Nanobody substitutions against a WYL domain-containing protein from Erythrobacteraceae

Target sequence: MQHQSSFEFVQAVLGEAMRERTMVSATYNSSPLKLAPHQIVLRNNAFYLGAVNPNKSRRVDEDPALGYFKIDGLSEIALTGENFEPIPAEACAPVREGDQVIVALD

Starting nanobody, numbered sequentially along the chain: QLQLVESGGGLVQAGGSMRLSCAASGFTGNLPMGWHRQAPGKQRELVAKILGDYTTYDDSVKGRFTISRDNTKNTVYLQMNSLKVEDTAVYYCAAIYFTFLGSYDYWGQGTQVTVSS

Computed backbone of the complex, before any changes:
């Protein structure tokens, strides 16, 4: 049987998380993360998850922003049941010229 | 092509129990699966869904209904306990999920559950 964490399963988890505004847990570069998924971006022929990492260090006056995580580097992805409040849509603009947003929160 | 076939419905007295089964054929993998129900004259509503180990229930069935999956049989179950007359409906198995290329939804033909007082 093909690995159950297939690309199709990852897409289903992220689609559910974005629809329901639910945090996901995953492992990325051997580190556990909990992320608030906001968008899926096609960048350099690879899919990236644009998500808020609430545990990211930032200055006191710095607004939350999306980090971008290469989807094929996410493993052990799962829904957490913890909901999130999206950051404003204007804060979700892609940071690089040429990014194509293919799925976004509404 | 994915096909979903429900079974296990029928007539049961209030307070009783019943288990529904949804056999999937074709390629399913570990796709999200769920149960919806529709009473006469009402809109179809989500009852329960399962994705990996994560489960979700409508508030009206929490504590009474349990969704589970046996991937070796490509089968999803709905165990229904402490049934009430208001649980009377046609129950549909569904696979509804998103991909980056679009959304998919697959529905069974439904099985009638009738709860008598």
């Amino acid at each position: 049987m093909q690995h159950q964490s297939s690309f199709e399963f990852v897409q289903a988890v992220l689609g559910e998380a974005m629809r329901e505004r639910t945090m996901v847990s995953a492992t990325y570069n051997s580190s556990p993360l909990k992320l608030a998924p906001h968008q899926i971006v096609l960048r350099n022929n690879a899919f990236y998850l644009g998500a808020v990492n609430p545990n990211k260090s930032r200055r006191v006056d710095e607004d939350p922003a999306l980090g971008y995580f290469k989807i094929d580097g996410l493993s052990e992805i799962a829904l957490t049941g913890e909901n999130f409040e999206p950051i404003p849509a204007e804060a979700c603009a892609p940071v690089r010229e040429g990014d194509q947003v293919i799925v976004a929160l509404d | 092509q994915l096909q979903l076939v429900e079974s296990g419905g029928g007539l049961v007295q209030a307070g009783g129990s019943m288990r529904l089964s949804c056999a999937a054929s074709g390629f399913t993998g570990n796709l999200p699966m769920g149960w919806h129900r529709q009473a006469p004259g009402k809109q179809r509503e989500l009852v329960a869904k399962i994705l990996g180990d994560y489960t979700t229930y409508d508030d009206s069935v929490k504590g009474r209904f349990t969704i589970s999956r046996d991937n070796t049989k490509n089968t999803v179950y709905l165990q229904m306990n402490s049934l009430k007359v208001e649980d009377t409906a046609v129950y549909y198995c569904a696979a509804i999920y998103f991909t980056f290329l679009g959304s998919y939804d697959y529905w069974g033909q439904g099985t009638q559950v009738t709860v008598s007082s």

Every structure and every effect on binding reported here comes from computation, not experiment.

Mutant 1. Y54T/F100L changes two binder residues. Tyr54 in CDR2 rests on target Leu79 and Gly81. Phe100 in CDR3 sits among target Phe7, Gln11, Ile40, Phe47, Ile71, Ile102 and Val103, with a backbone hydrogen bond to Gln11. Set against the reference (the best design so far, here the starting nanobody), the mutant is predicted to be a far weaker binder. It yields no reliable binding geometry. Leucine may underfill the largely hydrophobic pocket, but either substitution could be responsible.

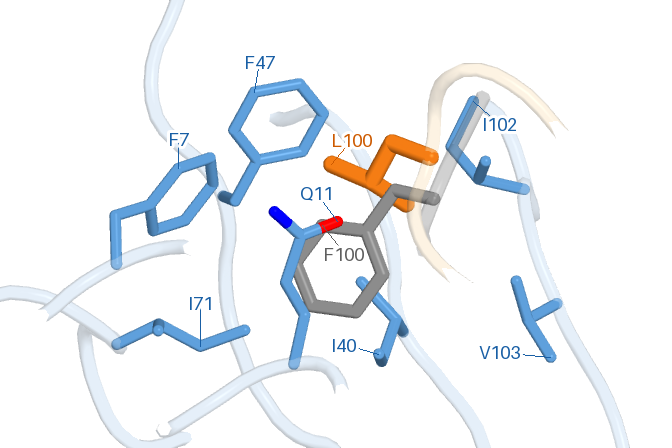
F100L, old side chain gray and new orange, with target residues including Phe7, Gln11, Ile40 and Phe47 in blue. The close-ups each come from a single predicted structure, whose polar contacts are dashed; the text counts only contacts that most of the models share.

Mutant 2. L101F replaces a CDR3 leucine that has no persistent target contact. Predicted affinity rises, and this mutant becomes the reference. Phe101 lies against target Phe47, suggesting that the ring reaches a nonpolar surface that leucine misses.

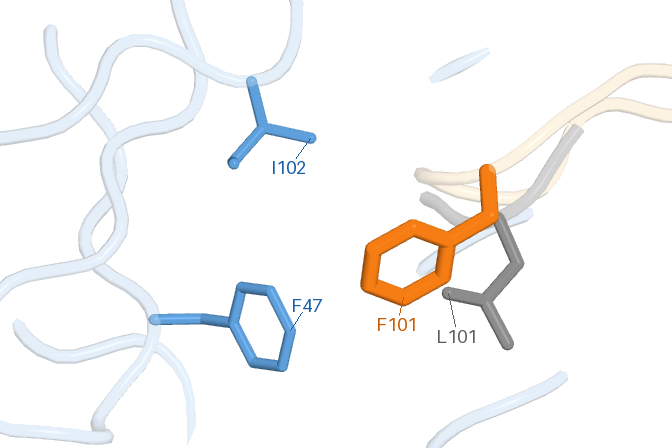
L101F with target Phe47 and Ile102.

Mutant 3. G29D/L51D alters CDR1 Gly29, which grazes target Gln4, and CDR2 Leu51, which covers target Phe9, Ala12, Val13 and Leu79. The computed result is a large regression from the reference. The complex cannot be placed with confidence. A charge on that hydrophobic patch is a plausible cause, though Asp29 may contribute.

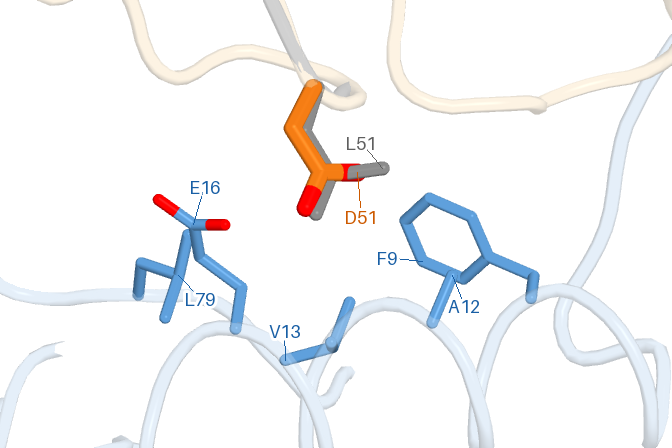
L51D, overlaid on the earlier pose, with target Phe9, Ala12, Val13, Glu16 and Leu79.

Mutant 4. G52Y/F100M replaces CDR2 Gly52, in marginal contact with target Phe9, and the binder's pocket residue Phe100. One would expect this mutant to bind far more weakly than the reference. No dependable pose emerges. Tyrosine may crowd the loop, or flexible methionine may fill the pocket less well than a ring.

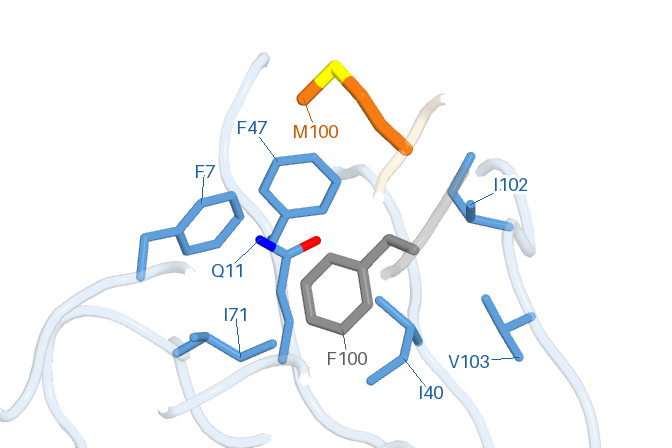
F100M, overlaid on the earlier pose, with target residues including Phe7, Ile40, Phe47 and Ile71.

Mutant 5. L51F/F101L changes binder Leu51, on the patch around target Val13, and Phe101, on target Phe47. Modelled affinity is much lower than that of the reference. The pose is too uncertain to give contacts. Undoing L101F probably accounts for some of the loss, and Phe51 may be too bulky for its site.

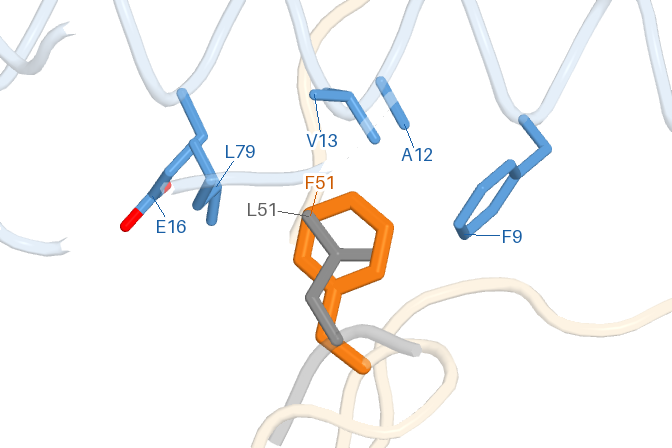
L51F with target Phe9, Ala12, Val13, Glu16 and Leu79.

Mutant 6. F98Y/Y104T alters CDR3, where Phe98 leans on target Arg19 and Tyr104 has no lasting contact. Versus the reference, the mutant is predicted to bind tighter, and both substitutions are carried forward. Tyr98 lies along target Ala12, Gly15, Glu16 and Arg19, hydrogen bonding to Glu16 and Arg19, while Thr104 remains unengaged. Binder Tyr54 picks up target Thr80 and Phe101 picks up target Ile102, but Leu31 leaves target Glu8. The added hydroxyl likely suits this charged stretch of helix, although its effect is not separated from that of Y104T.

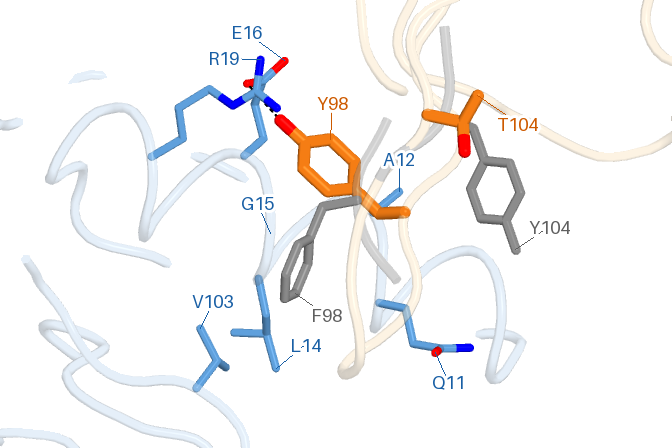
F98Y/Y104T with target residues including Ala12, Gly15, Glu16 and Arg19.

Mutant 7. N30I/T99H replaces CDR1 Asn30, against target Phe9, and CDR3 Thr99, which brushes target Gln11. Set against the reference, the mutant is a weaker predicted binder. Ile30 keeps Phe9 and adds a backbone hydrogen bond to target Gln4, and His99 still only brushes Gln11. Binder Phe27 and Thr28 engage the target's N-terminus, while Leu51, Tyr98 and Phe100 lose packing against target Phe9, Arg19 and Leu14, respectively. The pair may trade central contacts for less useful peripheral ones.

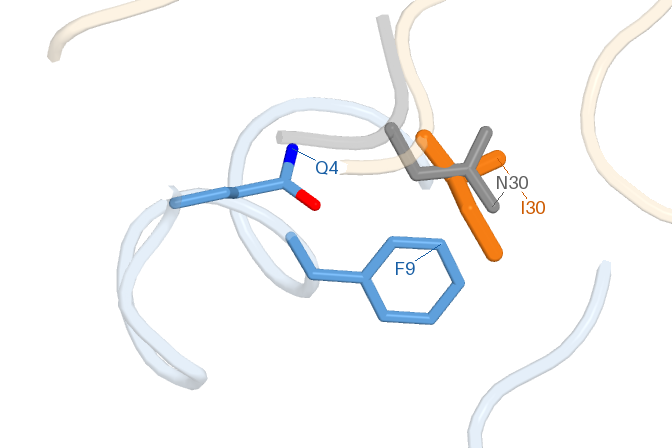
N30I with target Gln4 and Phe9.

Mutant 8. I96N changes a CDR3 isoleucine that lightly touches target Glu16 and Arg19. Computed affinity falls relative to the reference. Asn96 holds no stable contact. Binder Lys49 loses its salt bridge to target Glu20, and Tyr54 and Tyr98 lose target Thr80 and Ala12, respectively. New contacts, from binder Leu31 and Tyr97 to target Glu8 and from Leu51 to Glu16, apparently do not compensate. Position 96 may help to seat the surrounding interface residues.

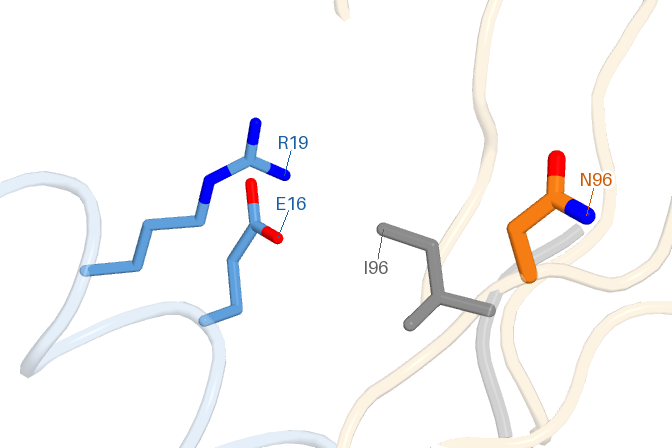
I96N with target Glu16 and Arg19.

Mutant 9. I96T replaces the same isoleucine, at the edge of target Glu16 and Arg19. The prediction is essentially no change, so the reference stands. Thr96 skims Arg19, and binder Tyr54 gains a hydrogen bond to the backbone of target Thr80. Threonine shares isoleucine's beta branching, which may preserve support that asparagine cannot give.

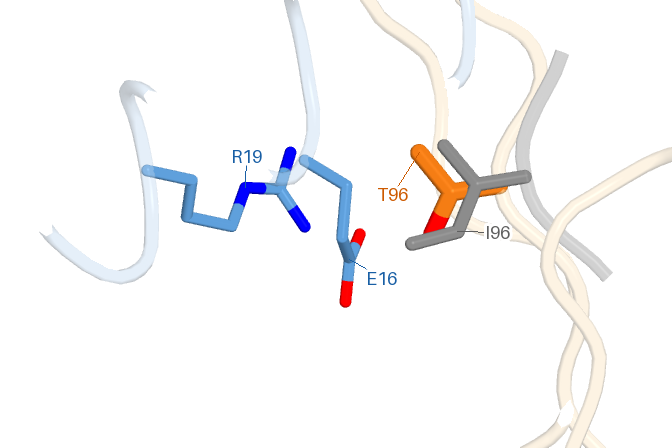
I96T with target Glu16 and Arg19.

Mutant 10. L31M/P32L alters CDR1, where Leu31 now has no consistent contact and Pro32 sits on target Ala12. One would expect this mutant to bind more tightly, and it becomes the reference. Met31 is likewise unengaged, whereas Leu32 packs against target Glu16. Leucine may cover the glutamate's aliphatic stem, or removing proline may relax the loop, but neither substitution is tested alone.

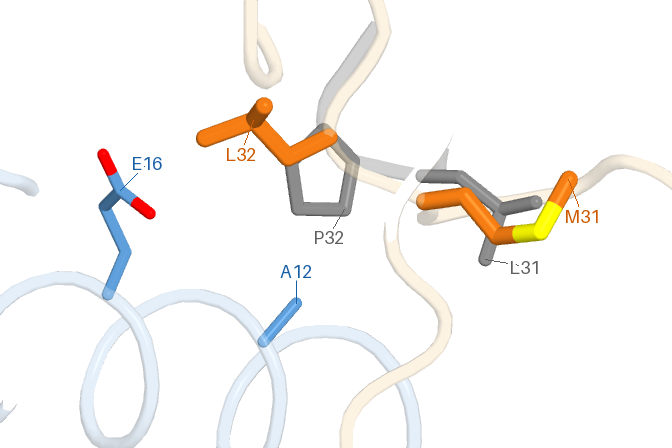
L31M/P32L with target Ala12 and Glu16.

Mutant 11. L51W/F100L changes binder Leu51, now on target Phe9, Ala12 and Val13, and Phe100, whose pocket includes target Leu14. Modelled affinity is far lower than that of the reference. Trp51 keeps its neighbours and adds target Leu79. Leu100 retains the backbone hydrogen bond but misses Leu14, and binder Asn30 comes off Phe9. An underfilled pocket, an oversized residue at 51, or both could explain the loss.

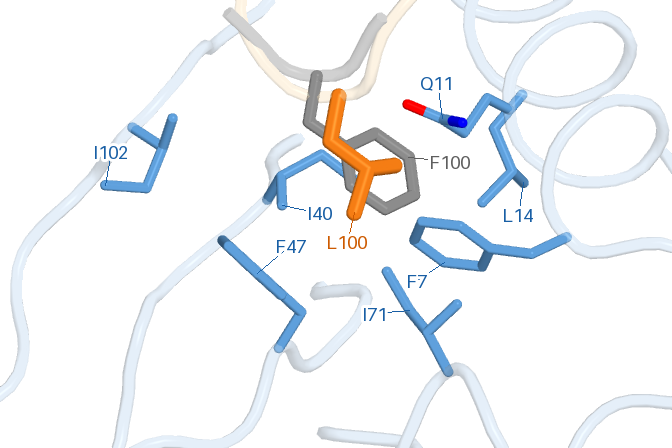
F100L with target residues including Phe7, Gln11, Leu14 and Phe47.

Mutant 12. N30D replaces binder Asn30, which now hydrogen bonds to target Ser6 and rests on Phe9. Mutant and reference are predicted to bind about equally, so asparagine stays. Asp30 keeps both interactions, which may be why its charge is tolerated near target Glu8.

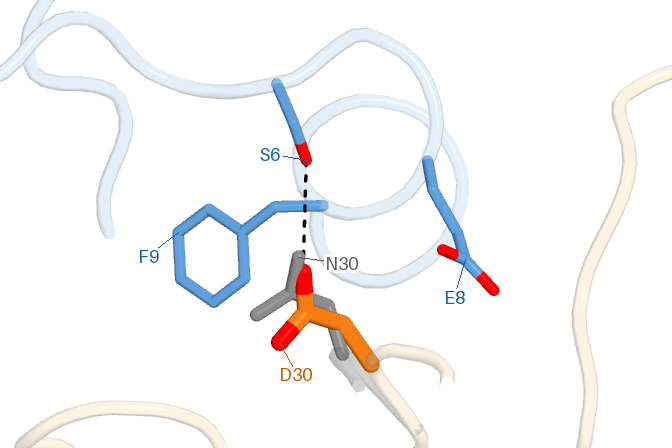
N30D with target Ser6, Glu8 and Phe9.

Mutant 13. D53E lengthens a CDR2 aspartate with no regular target partner. Set against the reference, the mutant is a roughly equivalent predicted binder and is not kept. Glu53 also finds no partner, so the extra reach probably offers little.

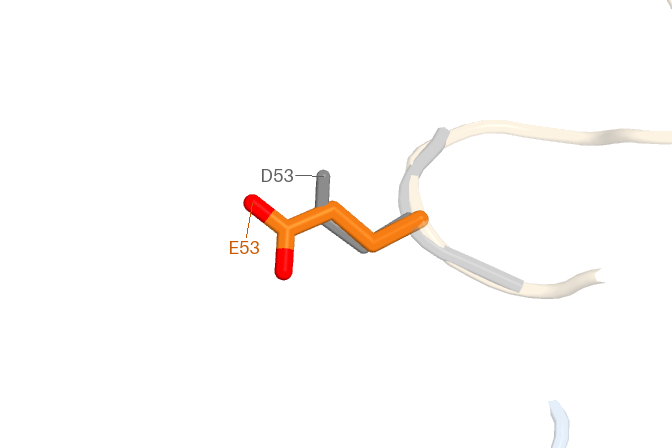
D53E, with no target residue close enough to draw.

Mutant 14. N30D/D53E combines the substitutions at binder Asn30, on target Ser6 and Phe9, and the unengaged Asp53. Computed affinity stays about level, and the reference is unchanged. Asp30 keeps Phe9 but now packs against and hydrogen bonds to target His3, while Glu53 grazes target Gln4. The polar partners near the target's N-terminus appear interchangeable.

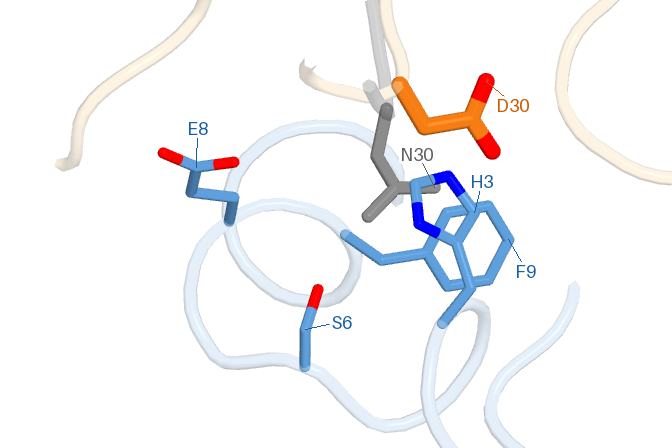
N30D with target His3, Ser6, Glu8 and Phe9.

Mutant 15. N30D/Y97R again changes Asn30, along with CDR3 Tyr97, which makes no sustained contact. The computed result is no appreciable change from the reference, which is retained. Asp30 holds target Ser6 and Phe9 and also presses against the like-charged Glu8. Arg97 forms no steady interaction, so its charge seems to go unused.

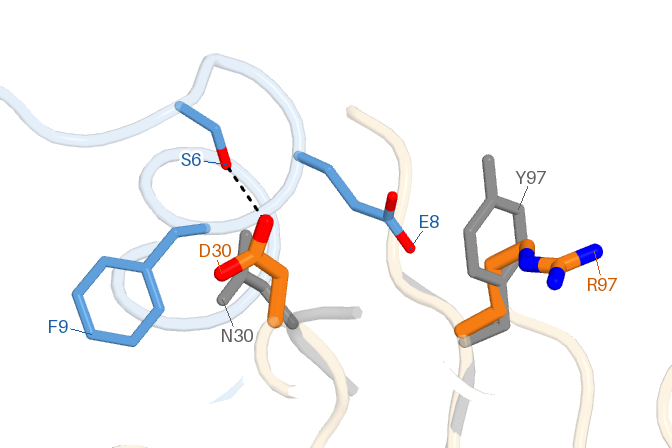
N30D/Y97R with target Ser6, Glu8 and Phe9.

Mutant 16. L51F/S103Q replaces binder Leu51, on target Phe9, Ala12 and Val13, and CDR3 Ser103, which hydrogen bonds to target Arg19. One would expect this mutant to bind far more weakly than the reference. Phe51 touches the same residues, but Gln103 hardly meets Arg19, and binder Asp105 loses its salt bridge to that arginine. Disruption of this polar network is a likely cause, possibly compounded by extra bulk at 51.

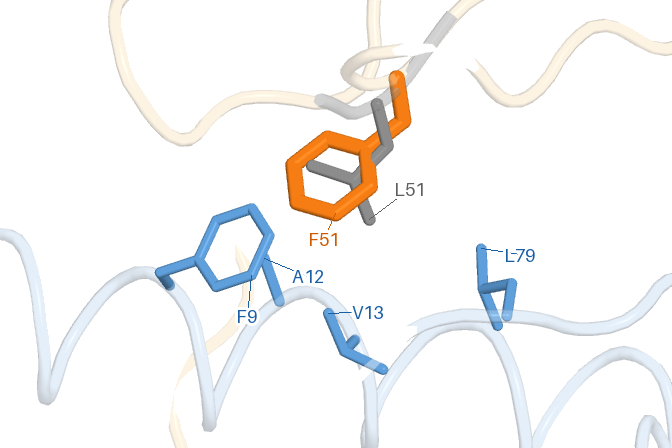
L51F with target Phe9, Ala12, Val13 and Leu79.

The best design overall is mutant 10, which carries L31M/P32L/F98Y/L101F/Y104T. It is predicted to bind far better than the starting nanobody, and its interface is modelled with confidence.

Final sequence: QLQLVESGGGLVQAGGSMRLSCAASGFTGNMLMGWHRQAPGKQRELVAKILGDYTTYDDSVKGRFTISRDNTKNTVYLQMNSLKVEDTAVYYCAAIYYTFFGSTDYWGQGTQVTVSS

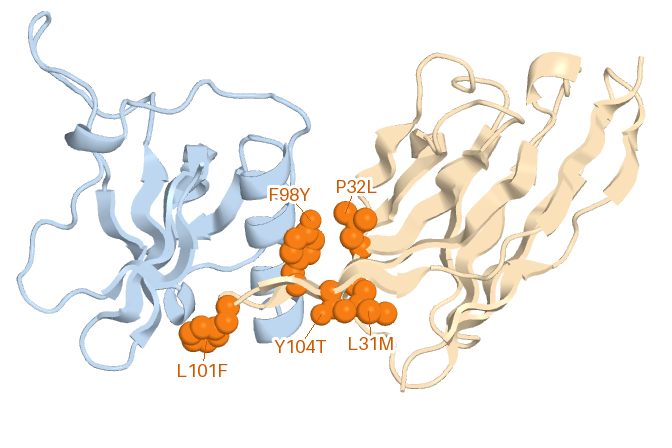
The final complex, target pale blue and binder pale orange, with side chains that differ from the start as orange spheres.

Against this target, the predictions favor a binder with an aromatic CDR3 anchor: Phe100 in the pocket lined by target Phe7, Leu14, Ile40, Phe47 and Ile71, and Phe101 alongside on target Phe47 and Ile102. In CDR2 they favor a medium aliphatic residue, Leu51, on target Phe9, Ala12 and Val13, with Tyr54 on the target loop at Leu79 and Gly81. The charged part of the target helix is best met by polar partners: binder Tyr98 hydrogen bonds to Glu16 and Arg19, Lys49 pairs with Glu16 and Glu20, and Ser103 and Asp105 hold Arg19. Binder Leu32 adds packing on Glu16.

The predictions disfavor asparagine at binder position 96 and changes that loosen the contacts around target Arg19. They also disfavor leucine or methionine at 100 and aspartate or aromatics at 51, although each of these appears only alongside a second substitution. Binder Asp30, Glu53, Thr96 and Arg97 appear tolerated but bring no predicted gain.